Engineer: A glutamate on a helix of the target, a UspA domain-containing protein, hydrogen-bonds to the backbone of a loop in our 64-residue minibinder.

The target sequence is: METVKKILAPTDLSELSLIGVRHALEMGRSQGAEVVVYYVIDLGGQWFRRREGIGPVHEMLERHKRMLDGFLRDKFPELMNLVEVRQVVELGATAHNLIVKKAESEGVERIVMSTHGRTGITHLLMGSVSEKVVARAPCPVLVMPAHKRDIAKAA

The starting binder is: MTLEERAEERLRIVREVGRVRFPLPNVIEITPYGLADGREPPNLLLSPLTPEEFAAVRAVWERD

The predicted pose of the binder on its target:
Amino acid sequence: METVKKILAPTDLSELSLIGVRHALEMGRSQGAEVVVYYVIDLGGQWFRRREGIGPVHEMLERHKRMLDGFLRDKFPELMNLVEVRQVVELGATAHNLIVKKAESEGVERIVMSTHGRTGITHLLMGSVSEKVVARAPCPVLVMPAHKRDIAKAA
Amino acid sequence: MTLEERAEERLRIVREVGRVRFPLPNVIEITPYGLADGREPPNLLLSPLTPEEFAAVRAVWERD
């Protein structure tokens, strides 16, 4: 039986990413591990809006840090109080590289991620990102499918 | 191809990347062998999977 001390849990603030984050938090609680919840802001998806919008990068980062904290406390009110959680928000264009580099610099012993189900959503970072992270990670990667009861099969 | 045949192919591809375990029925653990820098990883076909597709991969793994 392996006991881990530090876990990286990437998220894109989608509900589908919650599957991985919840699992990481439950591992953290059961094993006494610190969970680093890591949100990479996708520059590719936001550059057009930045031309119309505003504010310095640090204000954008602070807004997204509040969004991450609110997201986690809304979805996991009890687990967030039972686990040592560190929340990290960074700006980047290549999420899988950033996730791998973060795992290395933090010395995490596991990366925990969800995949996305087949929903037709093309902006899901965790789908293709999880596959690329698995290939390059410095540690074992736990992946769990993200699905709502298969919507395509319900048709 | 049958669900089982697809699952066999998926597992073969993932095993090129790393050692595979299923610590829980809905969780696959891959311990990467470590690709050389600059090499393009294979498409792993892990995402998106239905629950039935995921279970089929686990079943093939358990058989092996």

Analyst: That glutamate is E131. Nearby, binder I28 and I30 pair backbone to backbone with target strand residues V143 and V141, and several nonpolar binder side chains cover target V134 and A135. All structures and outcomes here are computed predictions, untested by experiment.

Engineer: Each step builds on the baseline, the best design so far. The first is L to F at position 46, a loop residue whose backbone bonds to target E131. What is your verdict?

Analyst: Unfavourable; predicted binding drops sharply. F46 has no stable contact, and binder P48 leaves target G117 and R118. The ring may distort the loop.

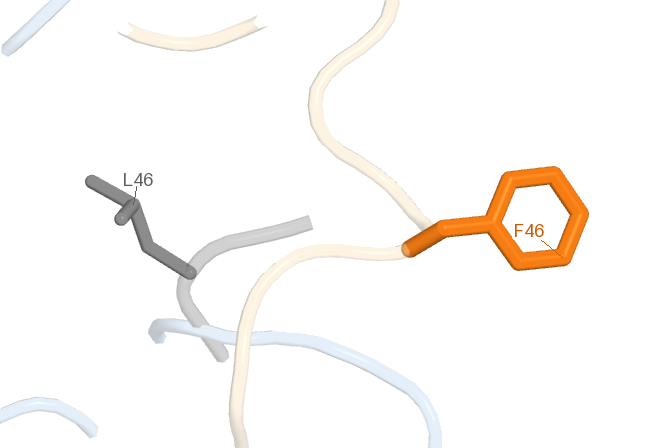
L to F at position 46, old binder overlaid on the new pose, with the old side chain gray, the new orange, and no target residue (otherwise blue) close enough to draw. These views use one predicted model apiece and draw its polar contacts as dashes; the text goes by what most predictions agree on, which may be fewer bonds.

Engineer: Take L to I at position 44 and F to W at position 54. L44 touches target E131 and V134, and F54 touches P145. Is affinity gained or lost?

Analyst: Neither; predicted affinity is about level, so the baseline stays. I44 keeps its partners and W54 adds target T115, V143 and M144, but binder P48 loses G117 and R118. Gains and losses may cancel.

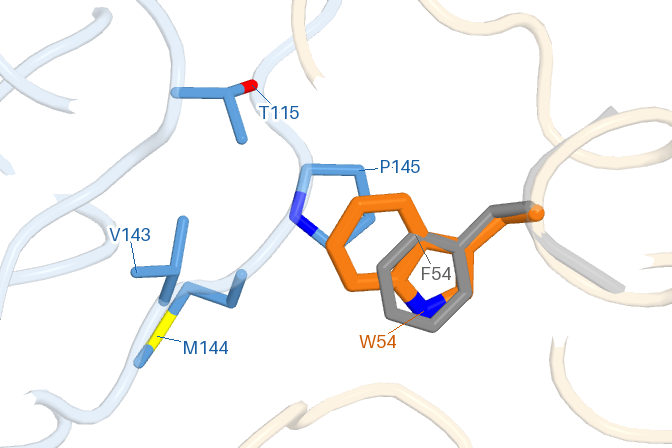
F to W at position 54, with target T115, V143, M144 and P145.

Engineer: Is binding lost with I to R at position 28, against target V143, plus D to E at position 37, a loop site without lasting contact?

Analyst: Yes, predicted binding declines steeply, and the binder has no reliable placement. I suspect the charge beside nonpolar V143, though neither mutation is isolated.

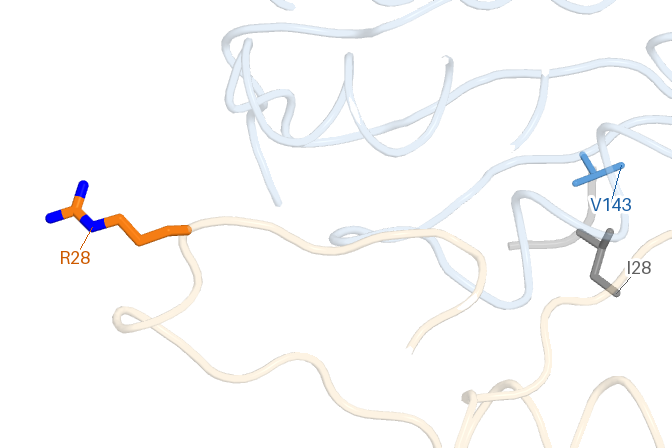
I to R at position 28, overlaid on the earlier pose, with target V143.

Engineer: How do you judge N to I at position 26, a loop residue grazing target V143, M144 and P145?

Analyst: Unfavourable; modelled binding goes far down, and the pose becomes uncertain. Such light contacts don't explain that, though asparagine may support a turn that isoleucine adopts poorly.

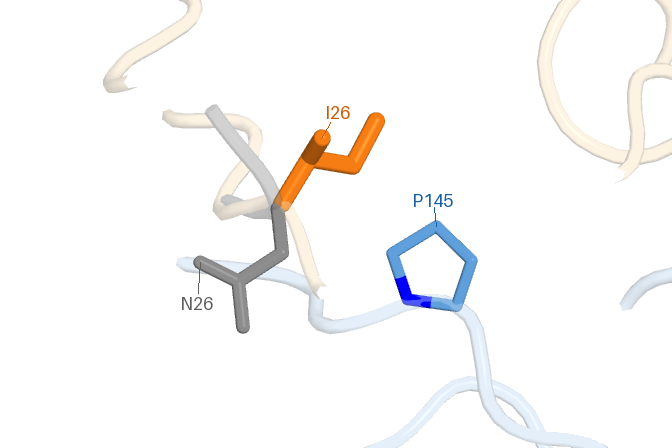
N to I at position 26, with target P145.

Engineer: Next are S to A at position 47 and D to Q at position 64. S47 touches target T115 and G127 and hydrogen-bonds to H116 and E131, while D64 has no regular partner. Does affinity rise or fall?

Analyst: It rises in the prediction, making this the baseline. A47 keeps T115 and the backbone bond to E131, and binder L45 gains its own backbone bond to E131. Q64 stays unengaged, so a resettled loop is the likelier cause, but the mutations come together.

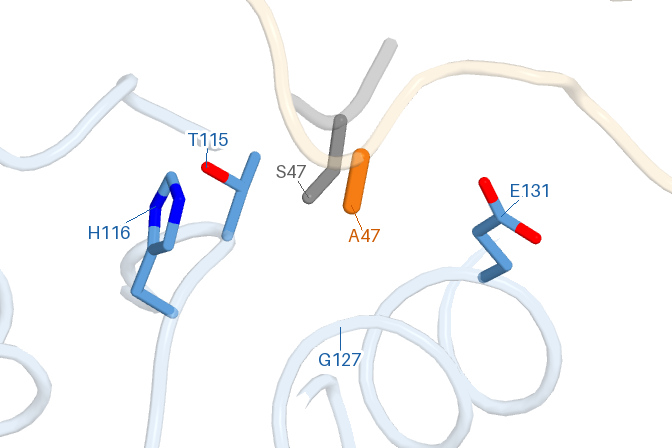
S to A at position 47, with target T115, H116, G127 and E131.

Engineer: Is binding lost with V to I at position 17, where the first helix meets target V134 and A135?

Analyst: No, it's predicted to be preserved, and the baseline keeps valine. I17 touches the same pair, so the extra carbon seems to add little.

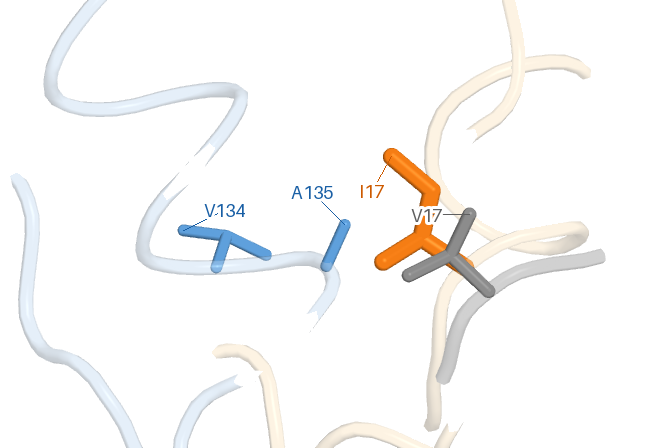
V to I at position 17, with target V134 and A135.

Engineer: What is your verdict on L to G at position 45, whose backbone now bonds to target E131?

Analyst: Favourable; predicted binding goes up, and G45 joins the baseline. The bond survives, although binder L46 stops resting against E131. The contacts don't explain the gain; perhaps glycine lets the loop curve around the glutamate with less strain.

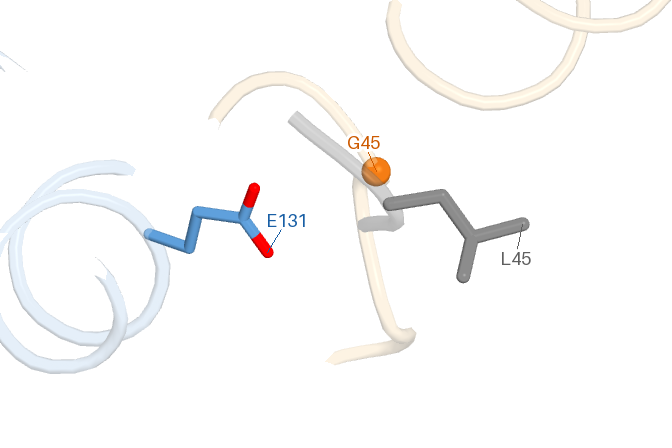
L to G at position 45, with target E131.

Engineer: Consider I to F at position 30 with V to A at position 60. I30 touches target V134 and pairs with V141, while V60, in the second helix, has no persistent contact. Gain or loss?

Analyst: A large loss of predicted affinity. F30 adds target V143 and binder P41 reaches R136, but binder V17 and L35 both lose A135. The ring may shift the binder along the target helix.

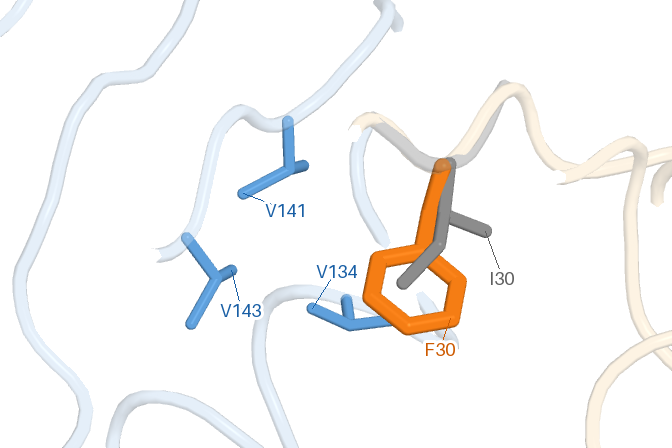
I to F at position 30, with target V134, V141 and V143.

Engineer: Is binding lost with I to F at position 30 alone, starting from those same contacts?

Analyst: Yes, computed binding declines heavily, so this mutation suffices. F30 keeps both partners and adds target V143, yet it is probably too bulky between helix and strand. Touching more need not mean fitting better.

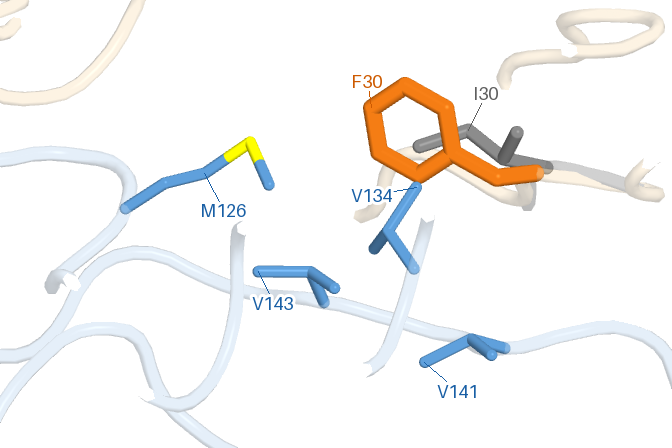
I to F at position 30, with target M126, V134, V141 and V143.

Engineer: How do you rate V to I at position 17 on the present baseline, where valine still meets target V134 and A135?

Analyst: Neutral; predicted binding is flat, and valine stays. I17 retains only A135, suggesting some tolerance in how this position sits.

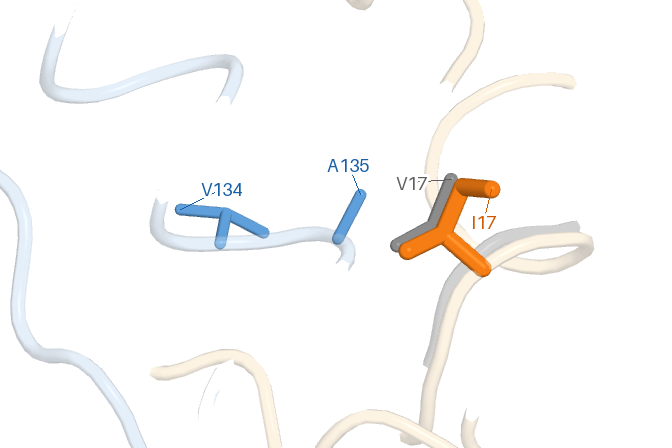
V to I at position 17, with target V134 and A135.

Engineer: Pair I to F at position 30, beside target V134 and V141, with E to V at position 40, a loop residue lacking a steady partner. Does it gain or lose affinity?

Analyst: It loses a great deal of predicted affinity, with no dependable pose. V40 evidently fails to rescue the phenylalanine.

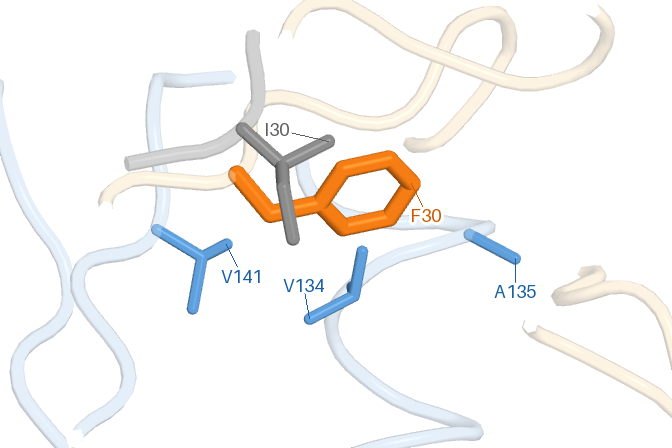
I to F at position 30, overlaid on the earlier pose, with target V134, A135 and V141.

Engineer: Is binding lost with I to M at position 30 and P to V at position 32? These strand residues lie against target V134 and A137, respectively.

Analyst: Yes, expected binding falls sharply, and placement is uncertain. Methionine lacks isoleucine's compact branching and valine lacks proline's backbone restraint; either could be responsible.

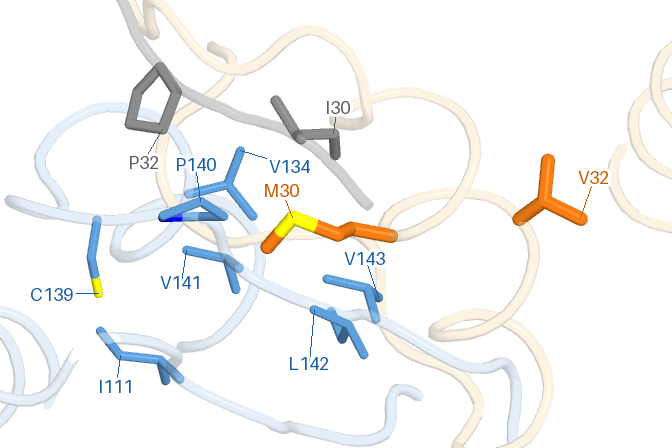
I to M at position 30 and P to V at position 32, overlaid on the earlier pose, with target residues including V134, P140 and V141.

Engineer: What verdict for V to G at position 17 with L to K at position 35? V17 covers target V134 and A135, and loop residue L35 covers A135 and R136.

Analyst: Unfavourable; predicted binding goes far down. Neither new residue holds a contact, and binder L46 replaces L44 against target E131. Stripping nonpolar cover from the target helix probably hurts, and glycine may also weaken the binder's helix.

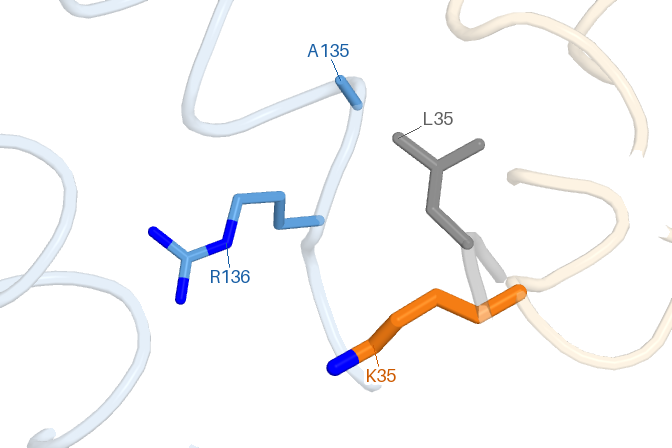
L to K at position 35, with target A135 and R136.

Engineer: Now L to D at position 35, beside target A135 and R136, with L to F at position 49, which skims G117, R118 and H147. Is affinity gained or lost?

Analyst: It is lost in the prediction. D35 disengages, and F49 only brushes target P145 and H147. Aspartate may suit the surface at A135 poorly, but F49 could share the blame.

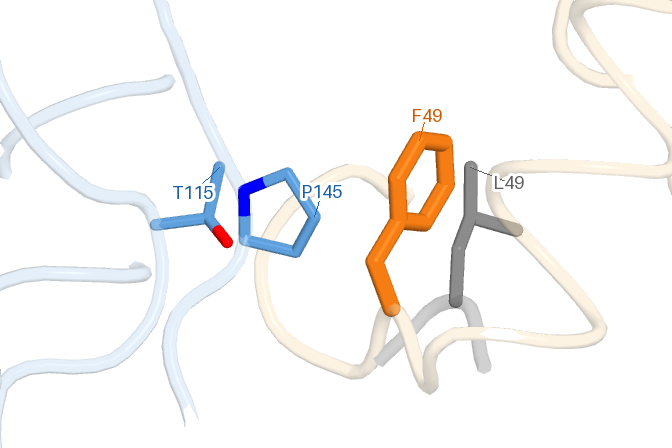
L to F at position 49, with target T115 and P145.

Engineer: Is binding lost with just L to P at position 35, again replacing the leucine on target A135 and R136?

Analyst: No, modelled binding is preserved, and the baseline is unchanged. P35 has no lasting contact either, so leucine's contacts look dispensable. Their loss alone is unlikely to explain the previous two steps.

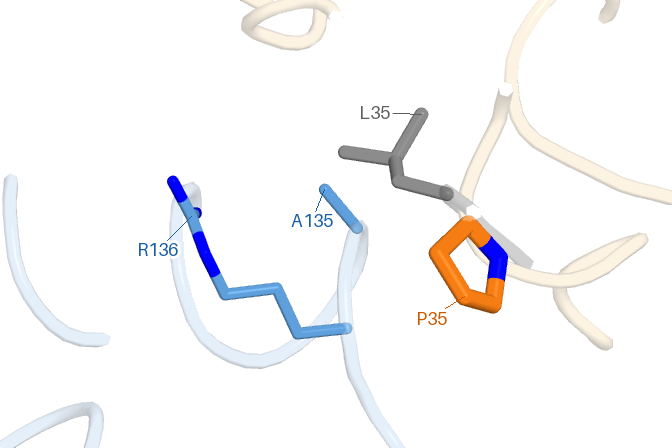
L to P at position 35, with target A135 and R136.

Engineer: How do you judge L to Y at position 35, on that same patch, with G to K at position 45, whose backbone bonds to target E131?

Analyst: Unfavourable; predicted binding goes down. Y35 touches target V100 and R136, and K45 keeps the bond. Losing glycine's flexibility would fit the earlier leucine comparison, although tyrosine may contribute.

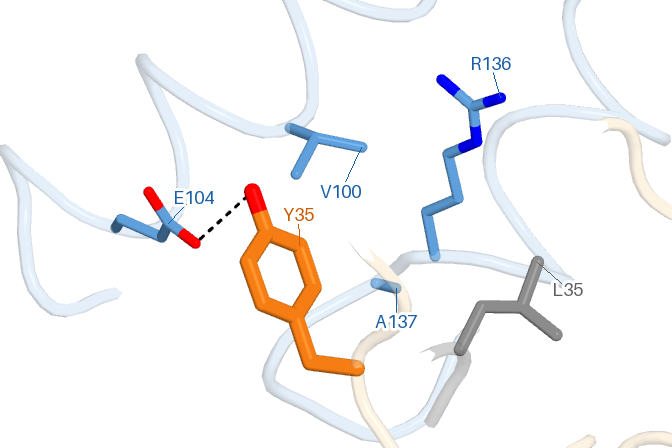
L to Y at position 35, old binder overlaid on the new pose, with target V100, E104, R136 and A137.

Engineer: Take V to F at position 27 and E to Q at position 53. V27 nestles against target L142 and M144, and E53 forms a salt bridge with R118. Does affinity rise or fall?

Analyst: Predicted affinity falls steeply, leaving no trustworthy pose. The ring may crowd the target strand, and glutamine removes the bridge's charge; I can't separate the effects.

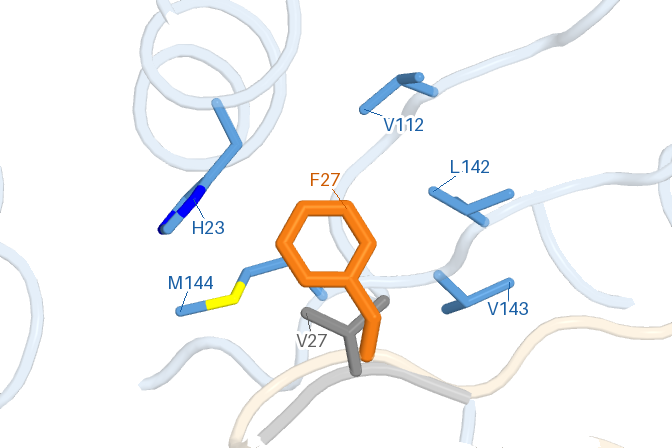
V to F at position 27, with target H23, V112, L142, V143 and M144.

Engineer: Is binding lost with V to E at position 27, on target L142 and M144, plus P to I at position 32, on A137?

Analyst: Yes, computed binding declines greatly, and no clear pose emerges. A charge on that nonpolar patch could be costly, as could losing proline.

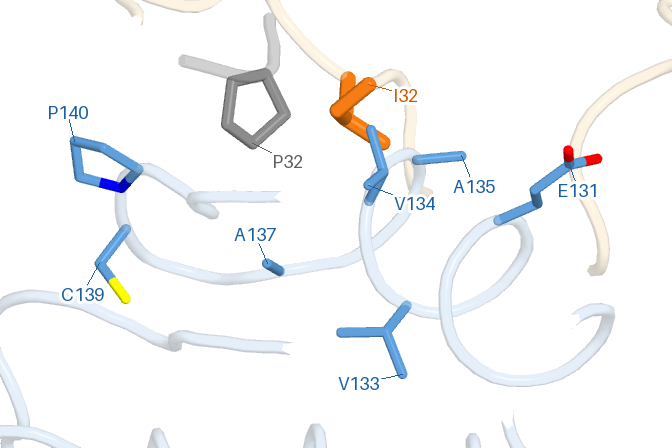
P to I at position 32, overlaid on the earlier pose, with target residues including V134, A137 and P140.

Engineer: What is your verdict on P to M at position 32 by itself, next to target A137?

Analyst: Unfavourable; predicted binding drops sharply, and the binder can't be placed reliably. Proline's compact, rigid ring probably shapes this end of the strand, which also fits the valine and isoleucine variants.

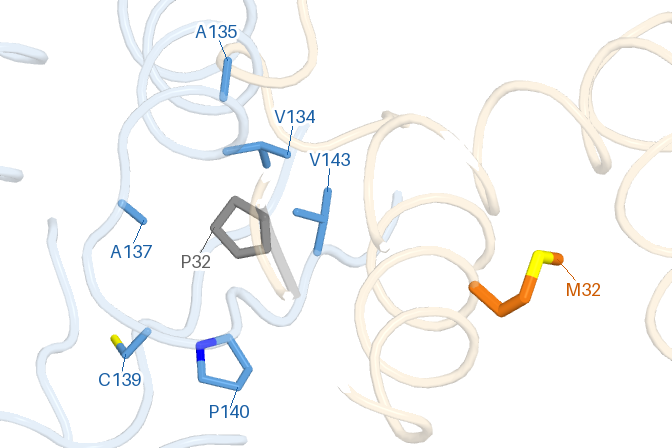
P to M at position 32, overlaid on the earlier pose, with target residues including V134, A137 and P140.

Engineer: Which design comes out best?

Analyst: The one carrying S to A at position 47, D to Q at position 64 and L to G at position 45. Its predicted binding is far better than the start's, and its interface is modelled with confidence.

Its sequence is: MTLEERAEERLRIVREVGRVRFPLPNVIEITPYGLADGREPPNLGLAPLTPEEFAAVRAVWERQ

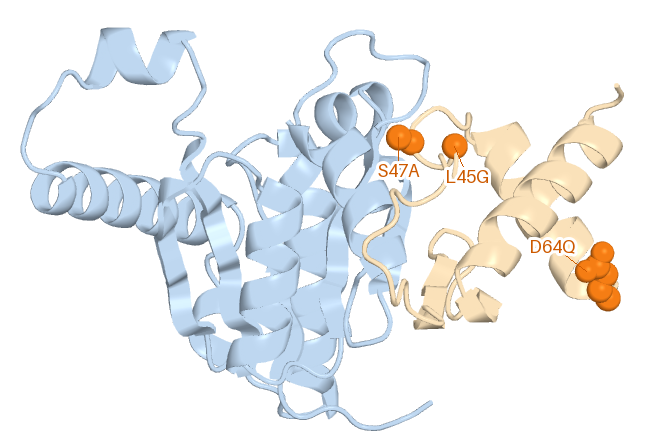
The final complex, target pale blue and binder pale orange, with side chains that differ from the start as orange spheres.

Engineer: So what does this target want from a binder?

Analyst: The predictions favour a strand paired with target V141 and V143, with compact nonpolar residues in and beside it: binder V27 on L142 and M144, I28 on V143, I30 on V134, and P32 on A137. They also favour keeping N26 just before the strand. The best design has salt bridges from binder E29 to target R110 and from E53 to R118, though neither is tested alone.

Around target E131, they favour a loop offering backbone hydrogen bonds, with glycine at 45, leucine at 46 and probably alanine at 47. Position 17 accepts valine or isoleucine against the target helix, and position 35 accepts leucine or proline.

The single mutations argue against phenylalanine at 30 or 46, isoleucine at 26 and methionine at 32. With less certainty, the paired ones argue against charges at 27, 28 or 35, a ring at 27 and glycine at 17. Overall, the predictions favour close fit and a suitable backbone shape over added bulk.